The target is a phosphoglycerate mutase family protein from Cuscuta, possibly a single domain of it. Its binding site spans helices, strands and loops, mixing a nonpolar patch with many charged side chains, most of them basic.

Target sequence: MGGRNEKQLYQNVIVMRHGPRLDNFNTKWPETADRPWNPPLYDGAEYKNLYSDTAKKIREEVGAPIHRVIVSPFLRCLQTASRTIEALSSQQLLSSSTAAAAAHFSPPQIKVSVEYGLAEMMNQKAIWVPPQDGDFKFVLAECQDHLPSKTLCDNTIYEKLPKWGETKDTARDRYNHVVRTLADKYPCENLLLVTHAEGVVALSHIFMNGARVRADYCGYVHLRRPIKDGVSSFFSGPIIDLMLHGQSGITLREK

Starting design, a 92-residue minibinder: MLSFDEFYDEFEEAFKEFFGSNPTDFREALKEFFDKYKDHFKKFVKNLSSTEIGFILYRLMKFIIKYFDDNGIDFDDDDEDELFDALQAALQ

Predicted starting complex, target first:
Amino acid sequence: MGGRNEKQLYQNVIVMRHGPRLDNFNTKWPETADRPWNPPLYDGAEYKNLYSDTAKKIREEVGAPIHRVIVSPFLRCLQTASRTIEALSSQQLLSSSTAAAAAHFSPPQIKVSVEYGLAEMMNQKAIWVPPQDGDFKFVLAECQDHLPSKTLCDNTIYEKLPKWGETKDTARDRYNHVVRTLADKYPCENLLLVTHAEGVVALSHIFMNGARVRADYCGYVHLRRPIKDGVSSFFSGPIIDLMLHGQSGITLREK
Amino acid sequence: MLSFDEFYDEFEEAFKEFFGSNPTDFREALKEFFDKYKDHFKKFVKNLSSTEIGFILYRLMKFIIKYFDDNGIDFDDDDEDELFDALQAALQ
């Protein structure tokens, strides 16, 4: 299909839960951890292909490169983002239209940034062992050490963690605001947002007609909106809302 | 005074004995179990920090969820929230 018959372009926004957390497989780990709220990923053999398989699903469903990954400061999210960026980068060199693309140029490197607004829901049901003094001890430079340094970018909407004491409703409002603001900030880029189960659940509720869901490790919702005149959609016309396009690792729950 | 390991061992043994006959209404059975043992919980946690109580919550949540999963009862998020509220109340 050439010439005047162009495919409709979309901004794609993937909102994804982190991979398996170590403390779900080693329940004594929190008792000796310096930061029990911040477990790393579990590296069991049953999950060895999780990130490459998820990246493949995302690329096939989106049908275009992912340009930017934006990630929660929690260690499990940083590690998930790093592994997913690696998988996406290798797969984007091999993706559709590859004969022409491979012959002339490779896609740009995936940009990455930390976003505190993608943090876990700030209450004890989401974080069973919070810091006693209220200080989660996130240091941006330490978070960034887990990410590819060459493609680190300035962020962001939240300069620090949201305040403790969120409800499901106020956390949902935060996730909704952050996702939409990031989409508007990068209107011509396909985004992967790496966050927590509550973030994916909140966005599923919003975009799936109030559905109650469970998100598996690396489960995601895929949102998108048409791009009109590329960058000009932000300035030259009515704001087009994101719409649900797909999901993976999401189970609808009966009432 | 019990150590944490001794407390966990006592809890797990009491729990397994109480639920060993596979109750027909596990929510009512959980309520009955927590009511039966609430004074024991209060005694053990009386002088613990909020962080230490958090470790107990964590360990007991994981144990109970795994116990029922091994017996064919899968906890969804609402089941976990209800369990958390019940356990937190028992530890006050």
């Amino acid at each position: 299909m050439g010439g005047r018959n162009e495919k409709q372009l979309y901004q794609n926004v993937i909102v994804m839960r982190h991979g398996p957390r170590l403390d779900n497989f080693n329940t004594k780990w929190p008792e000796t951890a310096d930061r029990p709220w911040n477990p790393p990923l579990y590296d069991g053999a049953e999950y060895k292909n999780l990130y490459s398989d998820t990246a493949k699903k995302i690329r096939e469903e989106v049908g275009a490169p992912i340009h930017r990954v934006i990630v929660s400061p929690f260690l499990r999210c940083l590690q998930t983002a790093s592994r997913t960026i690696e998988a996406l980068s290798s797969q984007q060199l091999l993706s559709s239209s590859t004969a022409a693309a491979a012959a002339h140029f490779s896609p740009p490197q995936i940009k990455v940034s930390v976003e505190y607004g993608l943090a876990e829901m700030m209450n004890q049901k989401a974080i069973w062992v919070p810091p006693q003094d209220g200080d989660f001890k996130f240091v941006l430079a330490e978070c960034q050490d887990h990410l590819p340094s060459k493609t680190l970018c300035d962020n962001t909407i939240y300069e620090k963690l949201p305040k403790w004491g969120e409800t499901k409703d106020t956390a949902r409002d935060r996730y909704n605001h952050v996702v939409r603001t990031l989409a508007d900030k990068y209107p011509c880029e396909n985004l992967l947002l790496v966050t927590h189960a509550e973030g994916v659940v909140a966005l599923s509720h919003i975009f799936m007609n109030g559905a109650r869901v469970r998100a598996d490790y690396c489960g995601y919702v895929h949102l998108r909106r048409p791009i009109k005149d590329g960058v000009s959609s932000f300035f030259s016309g009515p704001i087009i809302d994101l719409m649900l396009h797909g999901q993976s690792g999401i189970t609808l729950r009966e009432k | 005074m019990l150590s944490f390991d001794e407390f966990y061992d006592e809890f797990e043994e009491a729990f397994k004995e109480f639920f060993g006959s596979n109750p027909t209404d596990f929510r009512e059975a959980l309520k009955e179990f927590f009511d039966k043992y609430k004074d024991h919980f209060k005694k053990f946690v009386k002088n613990l920090s909020s962080t230490e109580i958090g470790f107990i919550l964590y360990r007991l949540m994981k144990f109970i969820i795994k116990y029922f999963d091994d017996n064919g009862i899968d906890f969804d998020d609402d089941d976990e929230d209800e369990l958390f509220d019940a356990l937190q109340a028992a530890l006050q």

Binder helix 3 lies against the target's P30, P36, W128 and V129, with polar contacts to D23, N24 and E31. Binder helix 4 also meets W128 and presents acidic residues to the target's K125, K168 and R212. All structures and binding effects here are computed predictions, not experimental measurements. Each trial mutates the baseline, the best design so far.

## Trial 1: D81I

With D81I, predicted binding is much weaker. Binder D81, in helix 4, rests against target K125 and forms a salt bridge with K168. Isoleucine removes that charge, which may matter in this starting design, but the variant cannot be placed reliably, so the cause is uncertain.

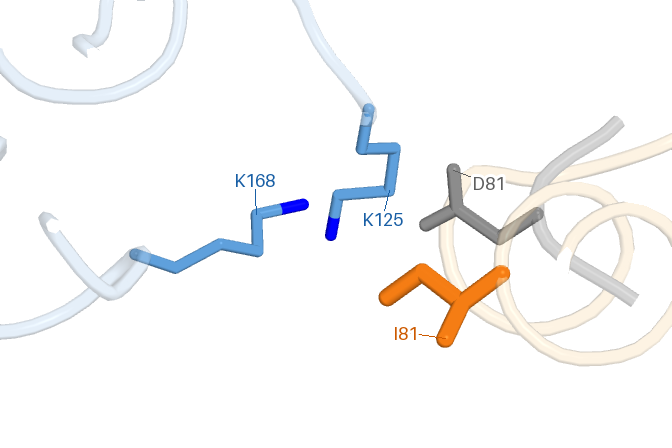
D81I beside target K125 and K168, with the old side chain gray, the new one orange and target residues blue. These views use one predicted model apiece and draw its polar contacts as dashes; the text counts only contacts that most of the models share.

## Trial 2: R59W+D85K

R59W+D85K is strongly disfavored by the calculation. Binder R59, in helix 3, pairs with target E31, and binder D85, in helix 4, with target K125. Neither replacement can form those salt bridges, and lysine may repel K125. No dependable pose emerges, and the two effects cannot be separated.

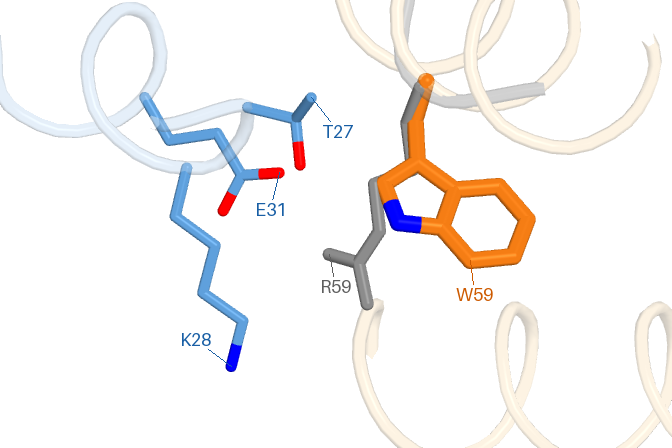
R59W near target T27, K28 and E31, with the variant laid onto the earlier design's pose.

## Trial 3: F84M

F84M is predicted to be deleterious. The binder's helix 4 phenylalanine lies against target Q124, K125 and W128. Flexible methionine may cover this surface less well than a flat ring, although its contacts cannot be modelled with confidence.

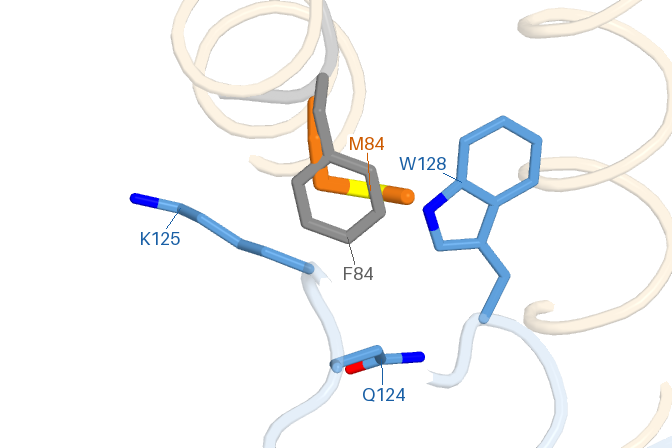
F84M beside target Q124, K125 and W128.

## Trial 4: F55T

Predicted affinity falls sharply with F55T. Binder F55, in helix 3, covers target P30, E31, P36 and V129. The variant's position is uncertain, but threonine is probably too small and polar for this largely nonpolar patch.

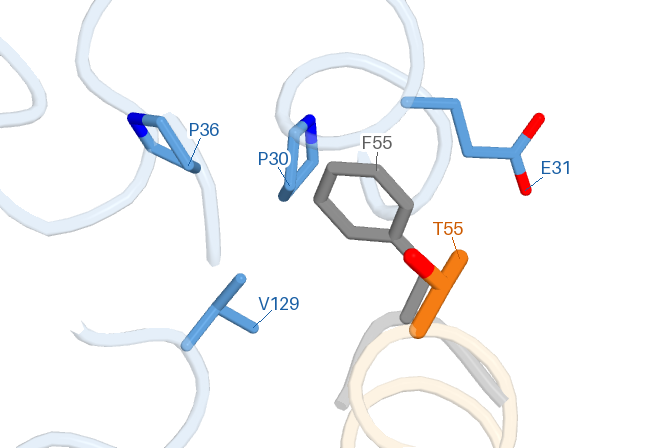
F55T among target P30, E31, P36 and V129.

## Trial 5: Y58H

Y58H improves predicted binding and becomes the baseline. In binder helix 3, tyrosine hydrogen-bonds to the side chain and backbone of target D23 and touches T27, P30 and W128. The smaller histidine ring keeps these contacts except the backbone bond and T27.

Elsewhere, binder D74 gains a salt bridge with target R214, while target E31 trades its bridge with binder R59 for a hydrogen bond with binder Y8. The benefit may come from this wider adjustment.

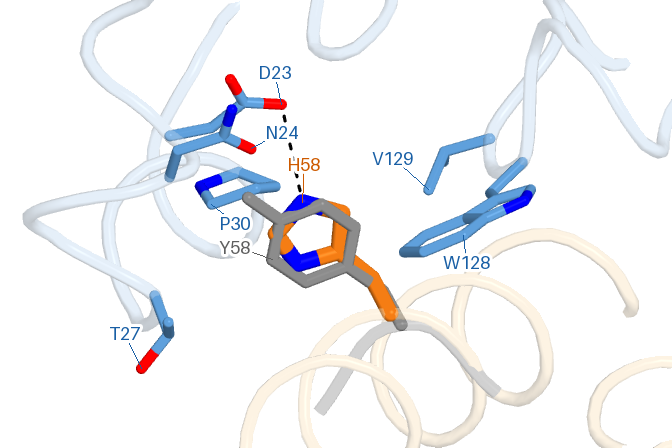
Y58H with target D23, N24, T27, P30, W128 and V129.

## Trial 6: Y8H

The calculation favors Y8H, and it is carried forward. The binder's helix 1 tyrosine hydrogen-bonds to target E31, whereas histidine has no lasting target contact. Binder R59 regains its salt bridge with E31, suggesting that tyrosine competes with a better partner. Binder H58 also shifts its hydrogen bond to the backbone of target D23 and touches T27.

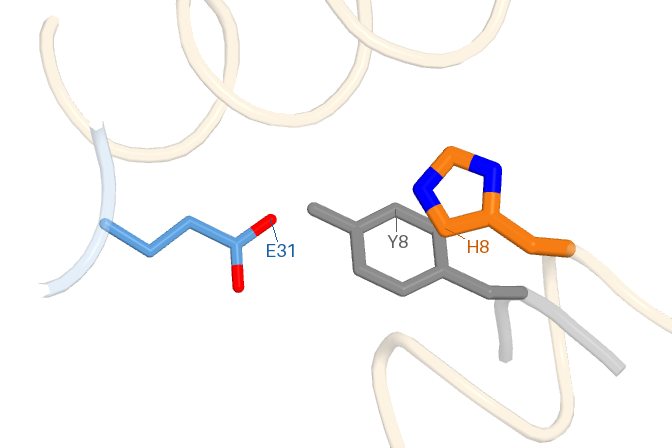
Y8H and target E31.

## Trial 7: F75Y

Predicted binding is reduced by F75Y. With the added hydroxyl, this binder loop residue moves its backbone hydrogen bond from target R214 to R253, and neighboring binder D74 loses its salt bridge with R214. The loop seems to settle less favorably against these arginines.

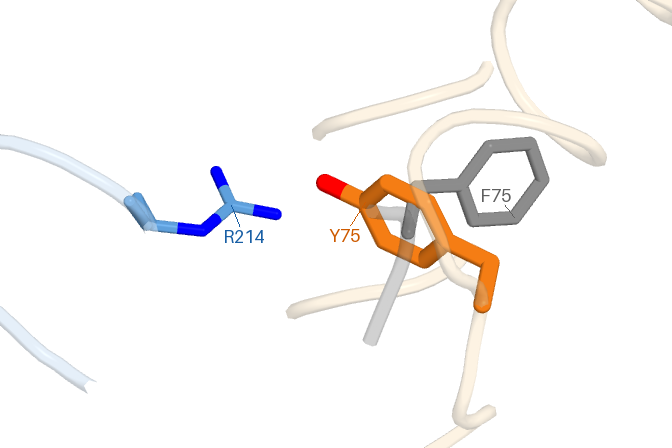
F75Y near target R214, with the old binder laid onto the new pose.

## Trial 8: R59Q

R59Q is predicted to be strongly deleterious. Binder R59 leans on target T27 and K28 and bridges to E31. Glutamine would relieve the like-charge approach to K28, yet the variant has no reliable pose. Arginine's reach and pairing with E31 probably outweigh that repulsion.

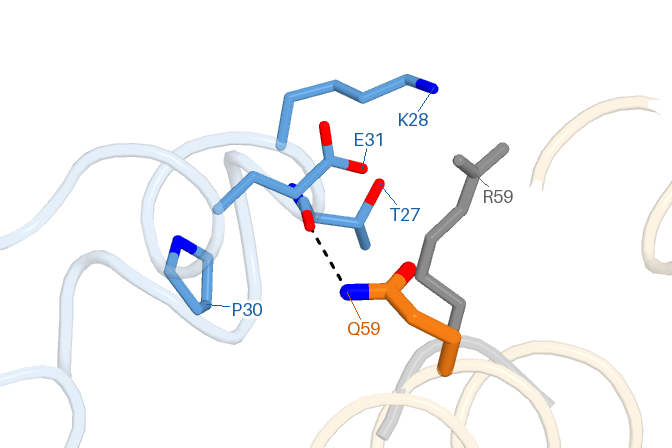
R59Q beside target T27, K28, P30 and E31.

## Trial 9: F55L+D81I

With F55L+D81I, predicted affinity falls steeply. Binder L55 retains target P30, E31 and V129 but misses P36, while binder I81 touches target K125 without the salt bridge to K168. Binder Q88 also loses its hydrogen bond to target Q124. Reduced coverage at position 55 may contribute, but this trial alone cannot divide the cost.

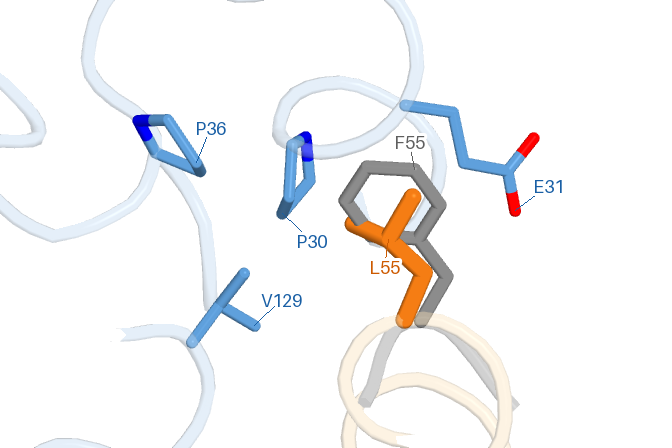
F55L among target P30, E31, P36 and V129.

## Trial 10: D77Q

Predicted affinity rises with D77Q, which joins the baseline. In binder helix 4, aspartate sits near the likewise negative target E198. Glutamine instead lies against target A197 and V201, and binder D74 and D76 add contacts with target R253 and R214, respectively. Exchanging local repulsion for packing plausibly explains the gain.

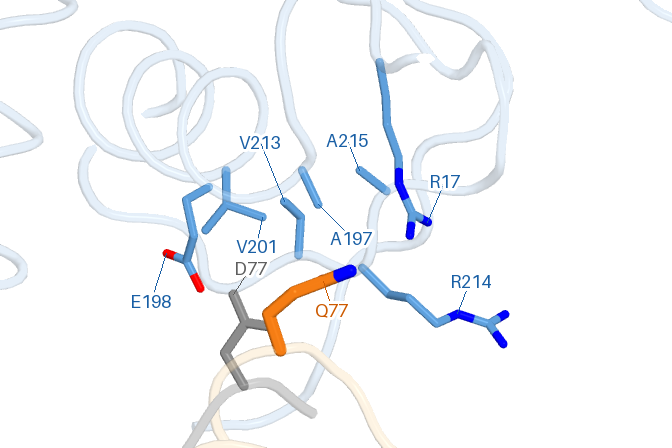
D77Q with nearby target residues including A197, E198, V201 and A215.

## Trial 11: R59N

R59N makes predicted binding much weaker. The binder's asparagine hydrogen-bonds to target E31, but the salt bridge and the packing against T27 and K28 disappear. Binder H58 also loses its bond to the backbone of target D23. As with glutamine, a shorter, neutral amide appears unable to replace arginine.

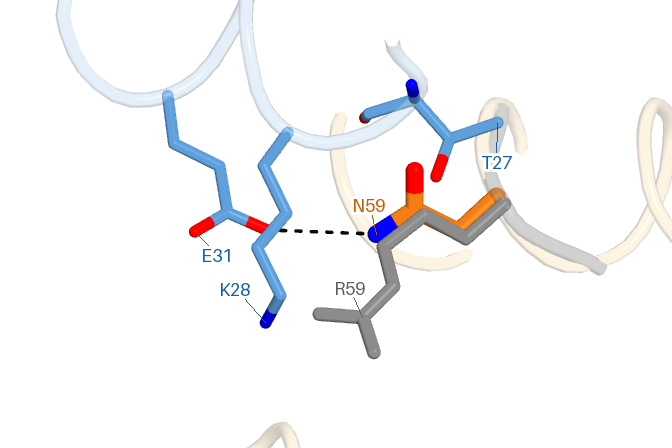
R59N beside target T27, K28 and E31.

## Trial 12: M1G+D85E

M1G+D85E is predicted to be beneficial, and both mutations are kept. Binder position 1 makes no persistent target contact before or after. Binder E85 preserves the salt bridge with target K125 and adds packing against it, while binder Q77 gains a hydrogen bond to the backbone of target A215. The longer acid may help, but neither mutation is tested alone.

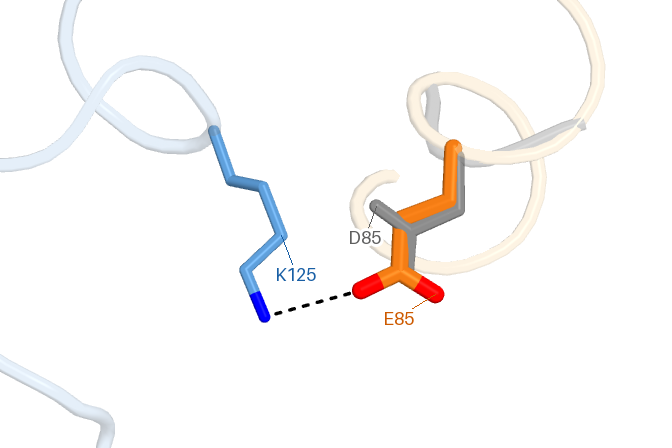
D85E and target K125.

## Trial 13: D81I

On this baseline, D81I is predicted to be roughly neutral and is not adopted. Binder I81 keeps contact with target K125, losing both the attraction to K168 and a like-charge approach to E198. These may offset each other. The starting design lacks that approach to E198, which could explain the contrast with trial 1. The result also points toward F55L as the main liability in trial 9, though the baselines differ.

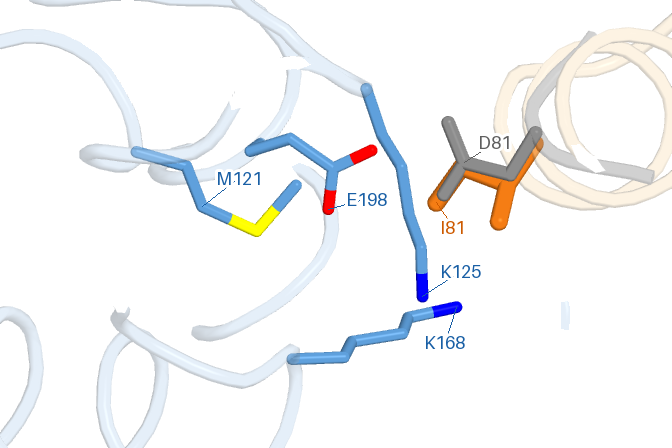
D81I with target M121, K125, K168 and E198.

## Trial 14: D78N+D79S

The calculation strongly disfavors D78N+D79S. In binder helix 4, D78 forms salt bridges with target K168 and R212, and D79 with target R212 and R253. Neither neutral replacement holds a steady contact, and binder D74 loses its bridge to target R214. This basic patch appears to need negative charge, though each mutation's share is unknown.

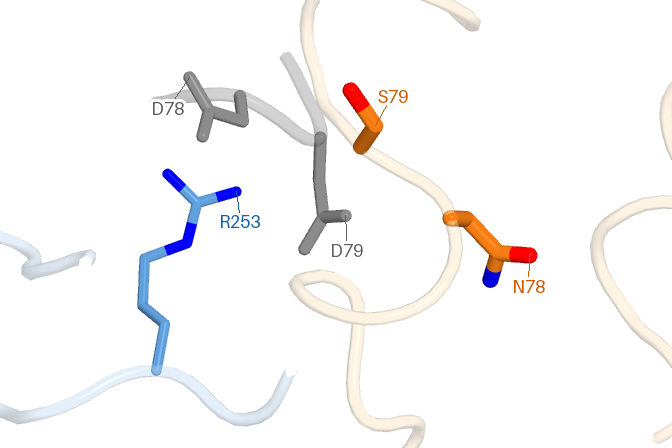
D78N+D79S near target R253, with the old binder laid onto the new pose.

## Trial 15: H58K

Predicted binding is weaker with H58K. The binder's lysine gains a salt bridge with target D23 and a hydrogen bond to N24, but leaves T27 and P30 and approaches the target's positive R21. Binder K62 loses its own hydrogen bond to N24. A compact polar ring seems to suit this mixed surface better than a charged chain.

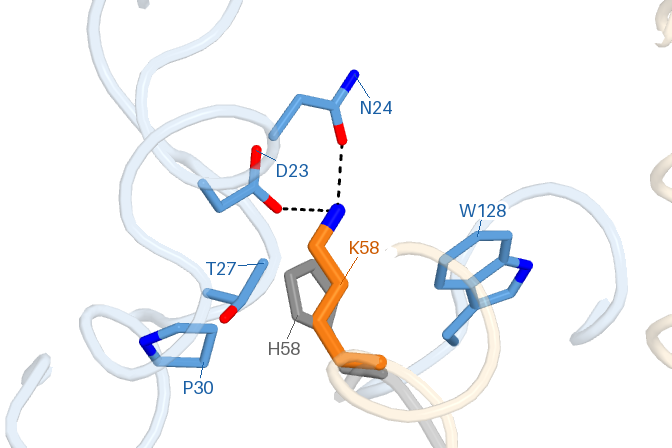
H58K with target D23, N24, T27, P30 and W128.

## The final design

The best design carries M1G+Y8H+Y58H+D77Q+D85E, and its predicted binding is much stronger than that of the starting design.

Final sequence: GLSFDEFHDEFEEAFKEFFGSNPTDFREALKEFFDKYKDHFKKFVKNLSSTEIGFILHRLMKFIIKYFDDNGIDFDQDDEDELFEALQAALQ

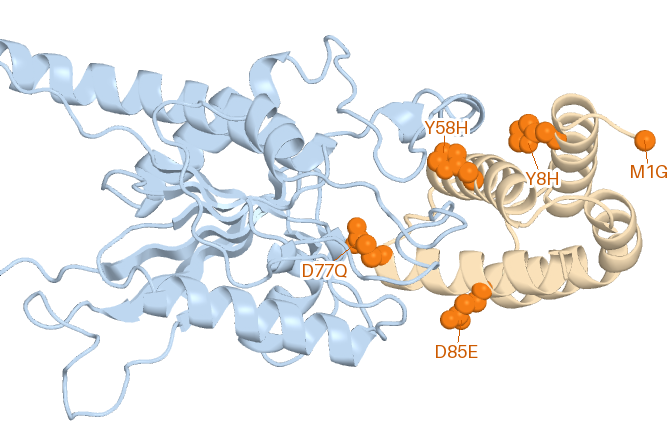
The final complex, with the target pale blue, the binder pale orange and side chains that differ from the start as orange spheres.

## What this target wants

The predictions favor phenylalanine at binder positions 55 and 84, covering the target's prolines and the surface around W128; the nonaromatic replacements tried fare worse. They prefer histidine to tyrosine or lysine at binder position 58, and arginine to neutral amides at 59, paired with target E31 without a tyrosine at binder position 8.

Along the binder's loop and helix 4, the favored design places acids at 74, 76, 78, 79 and 85 against target lysines and arginines. Charge must match locally, however: near target E198, neutral glutamine is favored at binder position 77, and the value of an acid at 81 depends on the surrounding design. The calculations argue against neutralizing binder positions 78 and 79 together, adding a hydroxyl at 75, or giving up ring packing for one new salt bridge.